Our target is CDP-glycerol:poly(glycerophosphate) glycerophosphotransferase from a Spirochaetales bacterium, possibly just one domain of it.

Target sequence: MEYQRNIKEKELVVVGCPYLDVLKEKVVSLTKENGKKEKFTVLIAPSWGKNGILSRYGTSLLDPLVETGFPIIVRPHPQSKQSEKDVLDVLEERYRNRVNVVWDYESENLQSLSRADILISDFSGVIFDYTFLFDRPFFYVNNAFDARPYDSFDLEEPPWKFRILPEIGVELKEQDFGHIGELLLSASKNIHLQENRKRARETAWQFPGDSGNRIAEFLEKTIQMCNTTKHGGRP

Starting minibinder: GEEEKKIMEEILQYIKKYLVKRVGKDKEKLKKVDEIMEKLKKLMEKYGQALKRKAEYDENGEPVERYYINADDF

The two are predicted to dock like this:
């Protein structure tokens, strides 16, 4: 088996983003199944760890959020069930009788993302998935933060995404928690954030819906060239 | 981890769907589809991604993110 490791820039073909295209197809499937949504819904989907929203702020954010009366989906990071079980147990017990609170532990997040009119998260990749797939408002919490755990597995995350967060979302600070309901509604109506999100999406997601076709066209041509010019280099 | 493996498999199936659609039902071409998809999978497993992501600037100086596939990998 042989691998070709070098990339020559003149041989590169721009294909689009298959990751986002795959997610988009899954979202279309979910939309057909779900029908229309009844109420303005808030999703809180934080990262894990001691600097994550649930460990750091806990009830100081969740209490005012739940008191808005909006449906609240709380989706902890899957790792939190191991690393912050005590925190989750306390929070689940505190809100167990609140009819507007639902806990989401499903393996995939797209159902909750699809239902959410607004997302609350931290410096997490889910913010960009949410923004680019749904074009809906979000809050981000600056964790004061060690971003290295989030970035150490994604060597290719562009720095511009961090720089544009204030232009496409709303930073949520601890002093804001007490009037979170007003902020949620205000962010939902902010036209400048919406325009900026559209531009960010165009930057990050080239040829929407077409990457599979573009990659397949390239691979089809490669198959044909192997047939006419080379005996197989494959084992 | 496991989430990365799952999304990688979904991307591979997504690409294969379009490639099969392009080559049709010819058994010889479908065998070659299987061969090139296996090579793509091994490249993604060994190098992390067969697709290279580059942050660039367009003609207006605005950032753009492009994903590339390299003919020399195949």
């Amino acid at each position: 088996m042989e691998y070709q490791r070098n990339i020559k820039e003149k041989e590169l073909v721009v294909v689009g983003c298959p990751y986002l295209d795959v997610l988009k197809e899954k979202v279309v499937s979910l939309t057909k199944e779900n029908g229309k949504k009844e109420k303005f819904t808030v999703l809180i989907a934080p990262s894990w760890g001691k600097n994550g929203i649930l460990s750091r702020y806990g009830t100081s954010l969740l209490d005012p959020l739940v008191e808005t009366g909006f449906p609240i989906i709380v989706r902890p990071h899957p790792q939190s069930k191991q690393s912050e079980k005590d925190v989750l147990d306390v929070l689940e017990e505190r809100y167990r009788n609140r009819v507007n609170v639902v806990w989401d532990y499903e393996s995939e997040n797209l159902q909750s993302l699809s239902r959410a009119d607004i997302l609350i998260s931290d410096f997490s990749g889910v913010i960009f998935d949410y923004t680019f797939l749904f074009d809906r408002p979000f809050f981000y919490v600056n964790n004061a933060f060690d971003a290295r755990p989030y970035d150490s597995f994604d060597l290719e995350e562009p720095p511009w995404k961090f720089r544009i967060l204030p232009e496409i979302g709303v930073e949520l600070k601890e002093q804001d928690f007490g009037h979170i309901g007003e902020l949620l509604l205000s962010a939902s109506k902010n036209i400048h954030l919406q325009e900026n999100r559209k531009r960010a999406r165009e930057t990050a997601w080239q040829f929407p819906g077409d990457s599979g076709n573009r990659i397949a066209e390239f691979l089809e041509k490669t198959i044909q060239m192997c047939n006419t010019t080379k005996h197989g280099g494959r084992p | 981890g496991e989430e990365e493996k799952k999304i990688m498999e979904e991307i591979l199936q997504y690409i294969k769907k379009y490639l099969v659609k392009r080559v049709g039902k010819d058994k010889e071409k479908l065998k070659k589809v299987d061969e090139i998809m296996e090579k793509l999978k091994k490249l993604m497993e060994k190098y992390g991604q067969a697709l290279k992501r580059k942050a660039e600037y367009d003609e207006n100086g605005e950032p753009v993110e492009r994903y590339y596939i390299n003919a020399d990998d195949f």

Every structure and outcome here comes from a computer prediction, and nothing has been measured in a lab.

We begin with the binder's Arg53 to Gln, in the first strand. The arginine rests against target Glu156, hydrogen-bonds to its backbone and lies near the positive Lys161. According to the structural model, binding is essentially unaffected. Glutamine finds no lasting partner, and the binder also loses contacts with target Thr203 and Gln206. Perhaps relief from charge repulsion offsets these losses. The starting design remains the current lead.

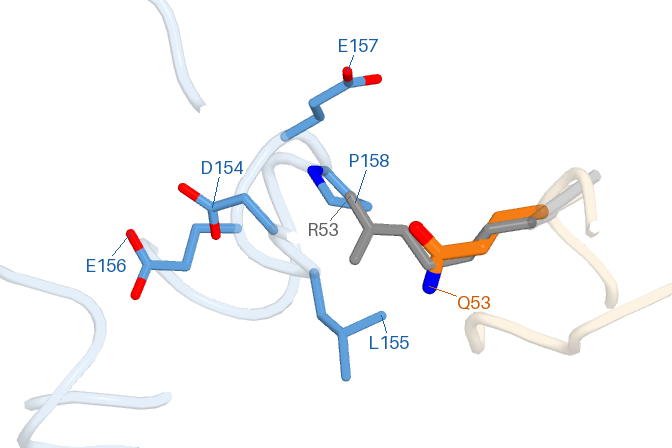
Arg53 to Gln near target Glu156 and Pro158, with the old side chain gray, the new one orange and target residues blue. Dashes in these pictures mark polar contacts in a single prediction; the text goes by what most predictions agree on, which may be fewer bonds.

Next is Lys39 to Leu, in the second helix, where the lysine has no regular contact with the target. The predicted affinity about equals that of the current lead, so lysine stays. Leucine makes no contact either. The links to target Thr203 and Gln206 disappear again, suggesting that they contribute little here.

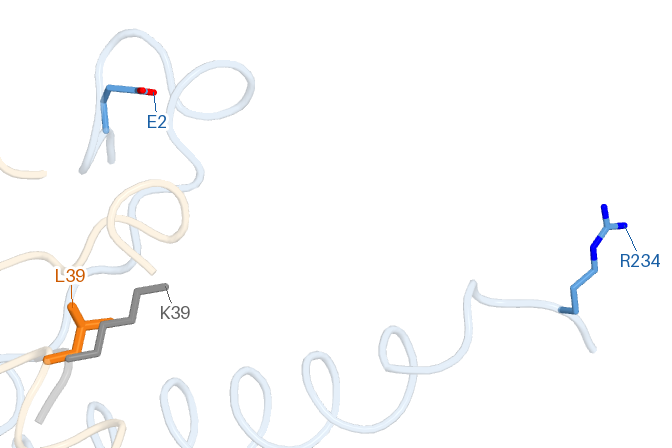
Lys39 to Leu, with target Glu2 and Arg234.

In the same helix, we try Glu35 to Gln, removing a charge that has no consistent partner on the target. Carrying this substitution, the binder is expected to attach about as firmly as before, and we keep glutamate. Glutamine is just as unengaged, so the position probably lies outside the working interface.

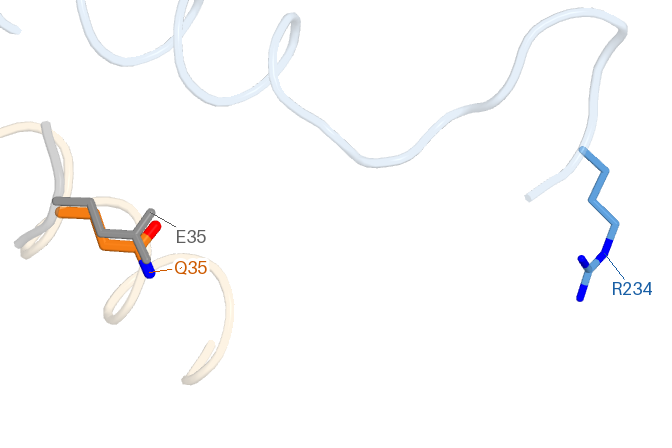
Glu35 to Gln, with target Arg234.

Consider Asp73 to Ser, in the binder's tail, where the aspartate forms no persistent target contact. In the prediction, this tends to leave binding alone, and it is not adopted. Serine picks up nothing new, so presumably neither the size nor the charge matters much.

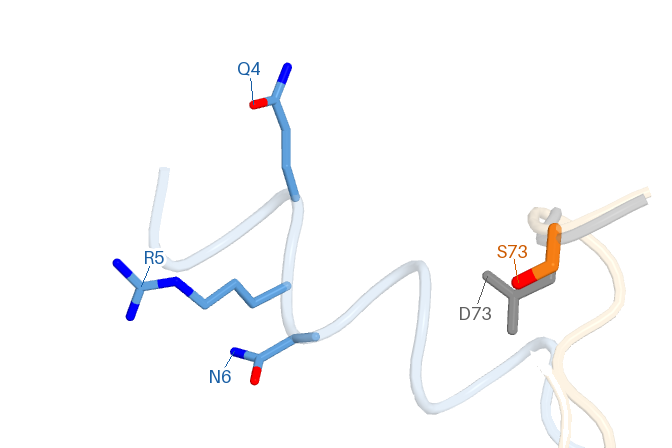
Asp73 to Ser, with target Gln4, Arg5 and Asn6.

Now take Tyr68 to Glu, in the second strand, where the ring lies against target Leu12 and Val14. The model says overall binding is about the same, so tyrosine stays. Glutamate only grazes target Leu12 and Val13, and the links to Thr203 and Gln206 drop out. The ring's packing appears dispensable, although it looks like a good hydrophobic match.

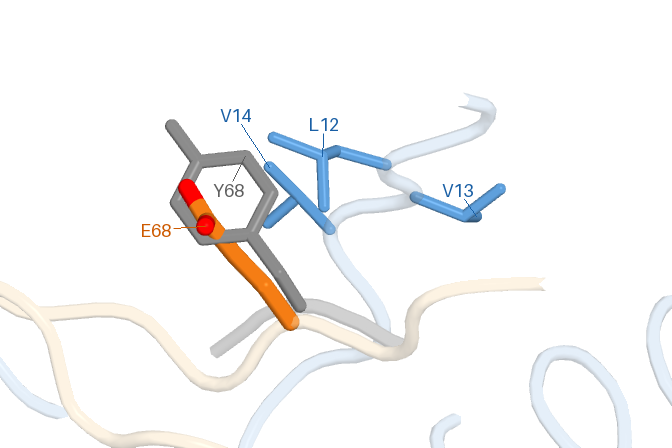
Tyr68 to Glu, with target Leu12, Val13 and Val14.

Back in the first strand, we have Ala55 to Leu. The small alanine has no regular target contact. As long as this substitution is included, the binder is predicted to outbind the current lead. Leucine reaches target Trp160, and covering part of that large aromatic surface with a nonpolar side chain probably explains the gain. This design becomes the current lead.

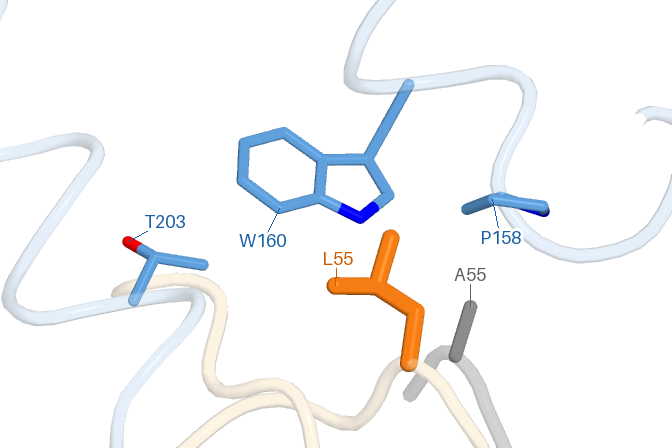
Ala55 to Leu, with target Pro158, Trp160 and Thr203.

We move to Ile69 to Arg, in the second strand. Isoleucine pairs its backbone with target Val13 and nestles against Val13, Val15 and Phe218. According to the structural model, the substitution decreases binding. The binder adopts a different pose, in which arginine holds no steady contact. A long, charged side chain likely cannot settle into that hydrophobic patch, and we retain isoleucine.

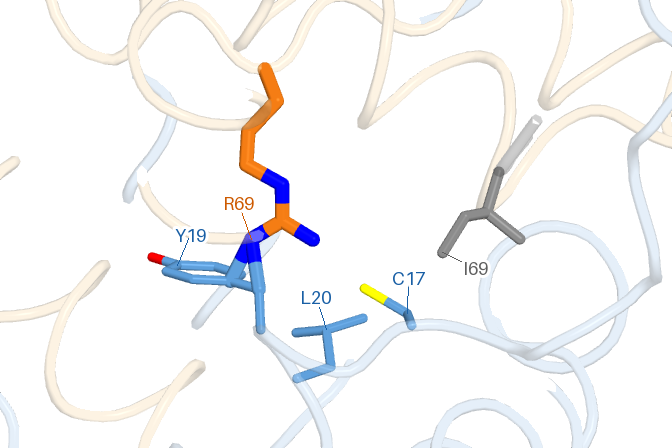
Ile69 to Arg, with the earlier binder overlaid on the variant's pose, near target Cys17, Tyr19 and Leu20.

In the first helix, Lys17 to Met replaces a residue that forms a salt bridge with target Glu25. The computed affinity roughly matches that of the current lead, which stands. Methionine has no stable partner, while the binder's Lys29 now touches target Ile223. The bridge seems expendable, as ion pairs often are when water competes for them.

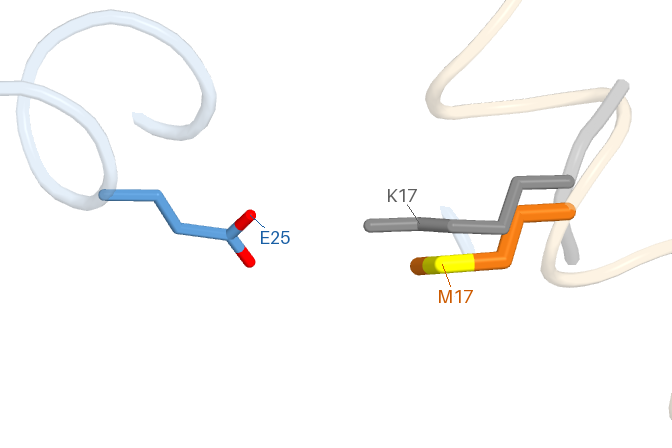
Lys17 to Met, with target Glu25.

Then comes Tyr67 to Asn, in the second strand. Tyrosine pairs its backbone with target Val15 and lies over Gly16 and Cys17. With asparagine, the binder should attach with similar firmness, the model predicts, so tyrosine is kept. The backbone pairing survives, and asparagine both touches Gly16 and hydrogen-bonds to its backbone. That may compensate for losing the ring.

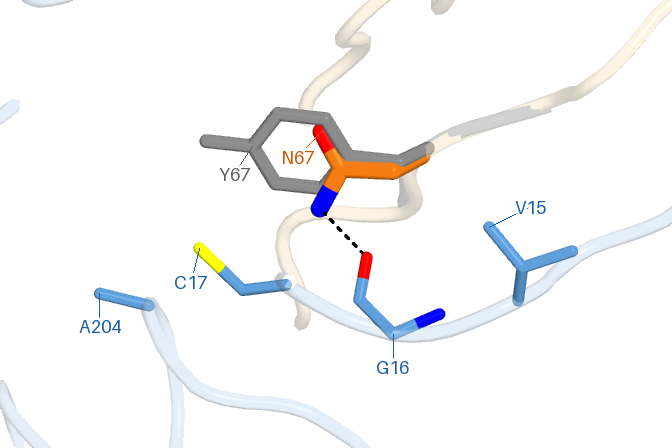
Tyr67 to Asn, with target Val15, Gly16, Cys17 and Ala204.

Consider Glu10 to Phe, in the first helix. The glutamate leans on target Lys26 and forms a salt bridge with it, but also sits near the negative Glu108. Predicted binding hardly moves, and glutamate stays. Phenylalanine still rests on Lys26, so removing an attraction and a repulsion together may come out even.

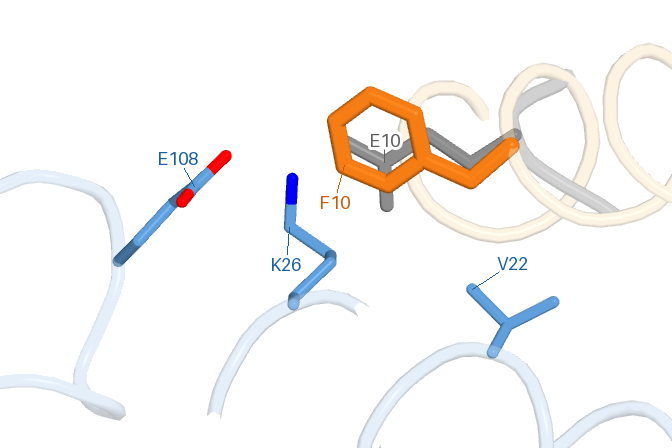
Glu10 to Phe, with target Val22, Lys26 and Glu108.

Further along that helix is Ile15 to Arg, where the isoleucine sits against target Ile215. The model says this greatly weakens the interface. It can no longer place the binder with confidence, so we have no new contacts to interpret. The likely trouble is a bulky, charged group forced into a close nonpolar fit. Isoleucine stays.

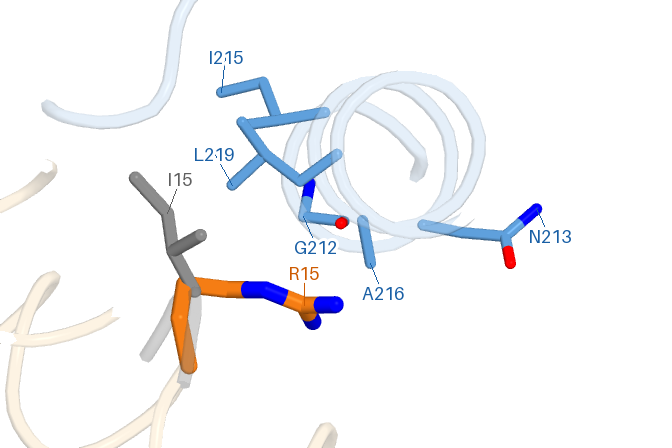
Ile15 to Arg, with the variant overlaid on the earlier pose, near target Gly212, Ile215, Ala216 and Leu219.

One helical turn back, we try Ile11 to Met. This isoleucine touches target Pro18, Tyr19 and Val22. With methionine included, the binder is predicted to track the current lead closely, and the substitution is set aside. Methionine keeps Pro18 and Tyr19 but lets go of Val22, and the binder's Lys32 leaves target Asn227. Another hydrophobic side chain apparently covers enough of this patch.

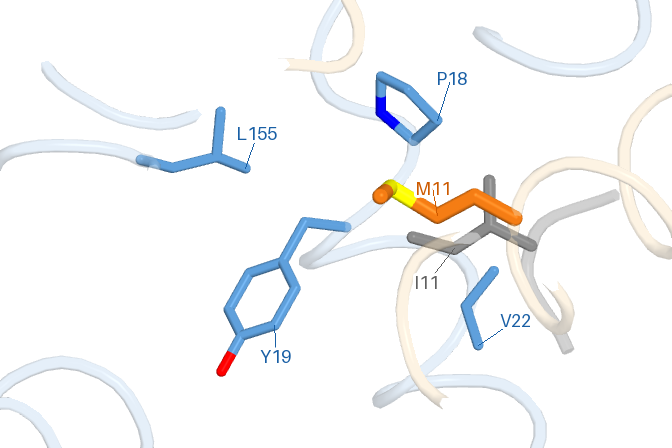
Ile11 to Met, with target Pro18, Tyr19, Val22 and Leu155.

We return to Arg53 to Gln, now with Leu55 nearby. Here the arginine lies against target Pro158, still close to Lys161. According to the structural model, binding is again largely unaffected, so arginine remains. Glutamine merely brushes target Asp154, Glu156 and Pro158. Similar results in both backgrounds suggest that arginine offers little net benefit.

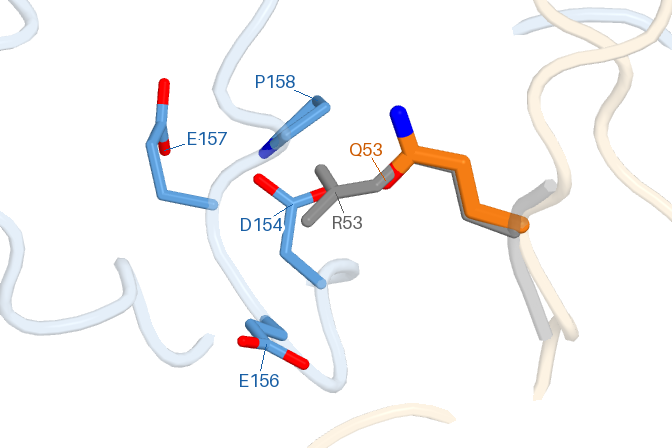
Arg53 to Gln, with target Asp154, Glu156, Glu157 and Pro158.

Next we take Ala50 to His, in the loop before the first strand, where alanine has no lasting target contact. The predicted affinity exceeds that of the current lead. Histidine settles against target Tyr19, plausibly a favorable meeting of rings. Shifts elsewhere may also help: the binder's Lys29 gains a salt bridge with target Glu220 and touches Ile223, and its Phe74 reaches target Thr222, although its Lys32 leaves target Asn227. This becomes the current lead, carrying both His50 and Leu55.

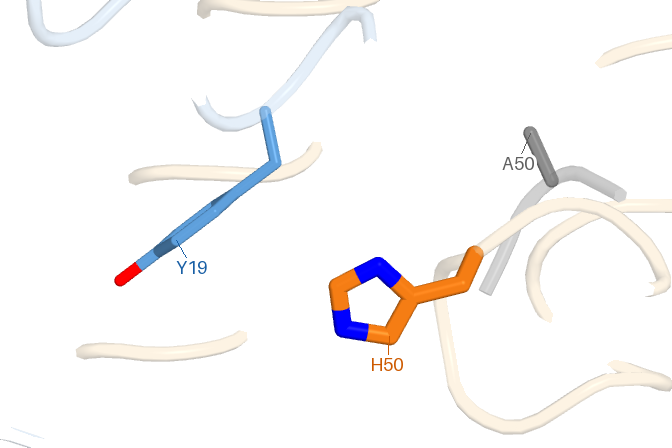
Ala50 to His, with target Tyr19.

At the end of the second strand, Asn70 to Asp alters a residue resting on target Leu12. Carrying it, the binder is expected to hold on about as firmly, and we keep asparagine. Aspartate preserves that contact, probably because its shape is so similar. Nearby, the binder's Ile69 trades its packing on target Val13 for Ile215, and its Phe74 loses target Thr222.

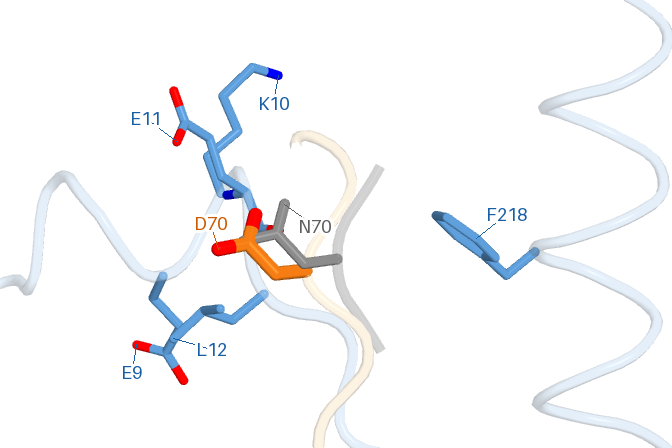
Asn70 to Asp, with target Lys10, Glu11, Leu12 and Phe218.

Consider Tyr68 to Arg, replacing the ring that covers target Leu12 and Val14. In the prediction, this worsens binding, so tyrosine is retained. Arginine still touches both residues, and the binder's Gln49 reaches target Tyr19. However, its Lys29 loses the bridge to target Glu220, while its Pro63 and Ile69 stop packing against target Thr203 and Val13, respectively. Since glutamate was tolerated here in an earlier design, neither ring loss nor charge as such is a good explanation. Positive charge may be unwelcome, but the contacts do not settle it.

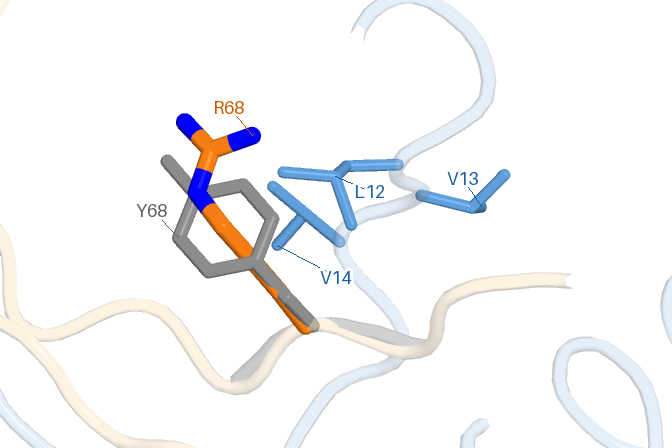
Tyr68 to Arg, with target Leu12, Val13 and Val14.

At the start of that strand we try Pro63 to Leu. Proline rests against target Thr203 and hydrogen-bonds to it through its own backbone. The model says binding is practically unchanged, and proline stays. Leucine keeps the hydrogen bond but not the packing. Elsewhere, the binder's Leu51 leaves target Ile215, and its Asp72 approaches the like-charged target Glu11. The position seems undemanding about its side chain.

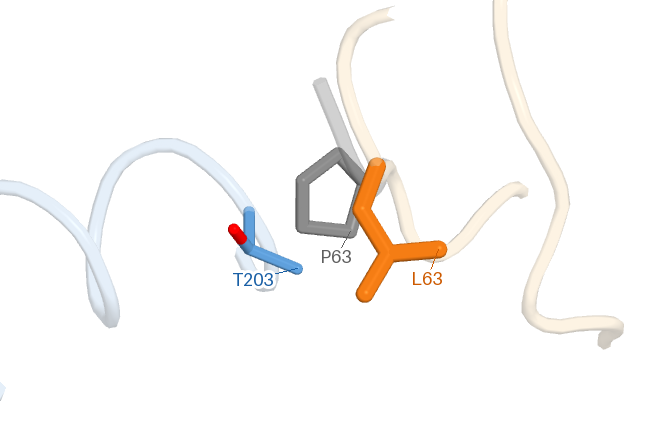
Pro63 to Leu, with target Thr203.

The best design overall combines Ala55 to Leu with Ala50 to His. It is predicted to bind better than the starting design, and its interface is modelled with confidence.

Final sequence: GEEEKKIMEEILQYIKKYLVKRVGKDKEKLKKVDEIMEKLKKLMEKYGQHLKRKLEYDENGEPVERYYINADDF

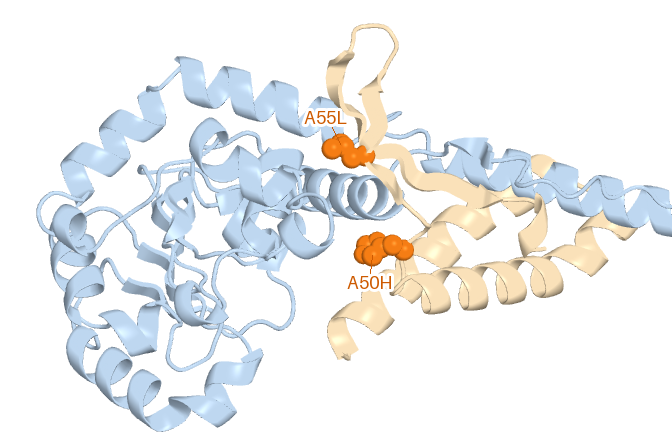
The final complex, with the target pale blue, the binder pale orange and the substituted side chains Leu55 and His50 as orange spheres.

So what does this target want? The predictions favor hydrophobic side chains at binder position 15, against target Ile215, and position 69, against target Val13, Val15 and Phe218. Avoid arginine at both, especially at 15. They also favor reaching the target's aromatic residues, with leucine at binder position 55 for Trp160 and histidine at 50 for Tyr19.

Around these sites, the binder's second strand pairs its backbone with target Val13 and Val15. Its Tyr14, Leu19, Arg22, Ile36 and Phe74 provide further contacts in the model, though no trial tests them. Binder position 11 accepts isoleucine or methionine, 67 accepts tyrosine or asparagine, and 68 tolerates glutamate but is disfavored as arginine. The salt bridges from binder positions 10 and 17 look optional. Above all, the predictions favor preserving the nonpolar fit and extending it where a small side chain falls short of an aromatic neighbor on the target.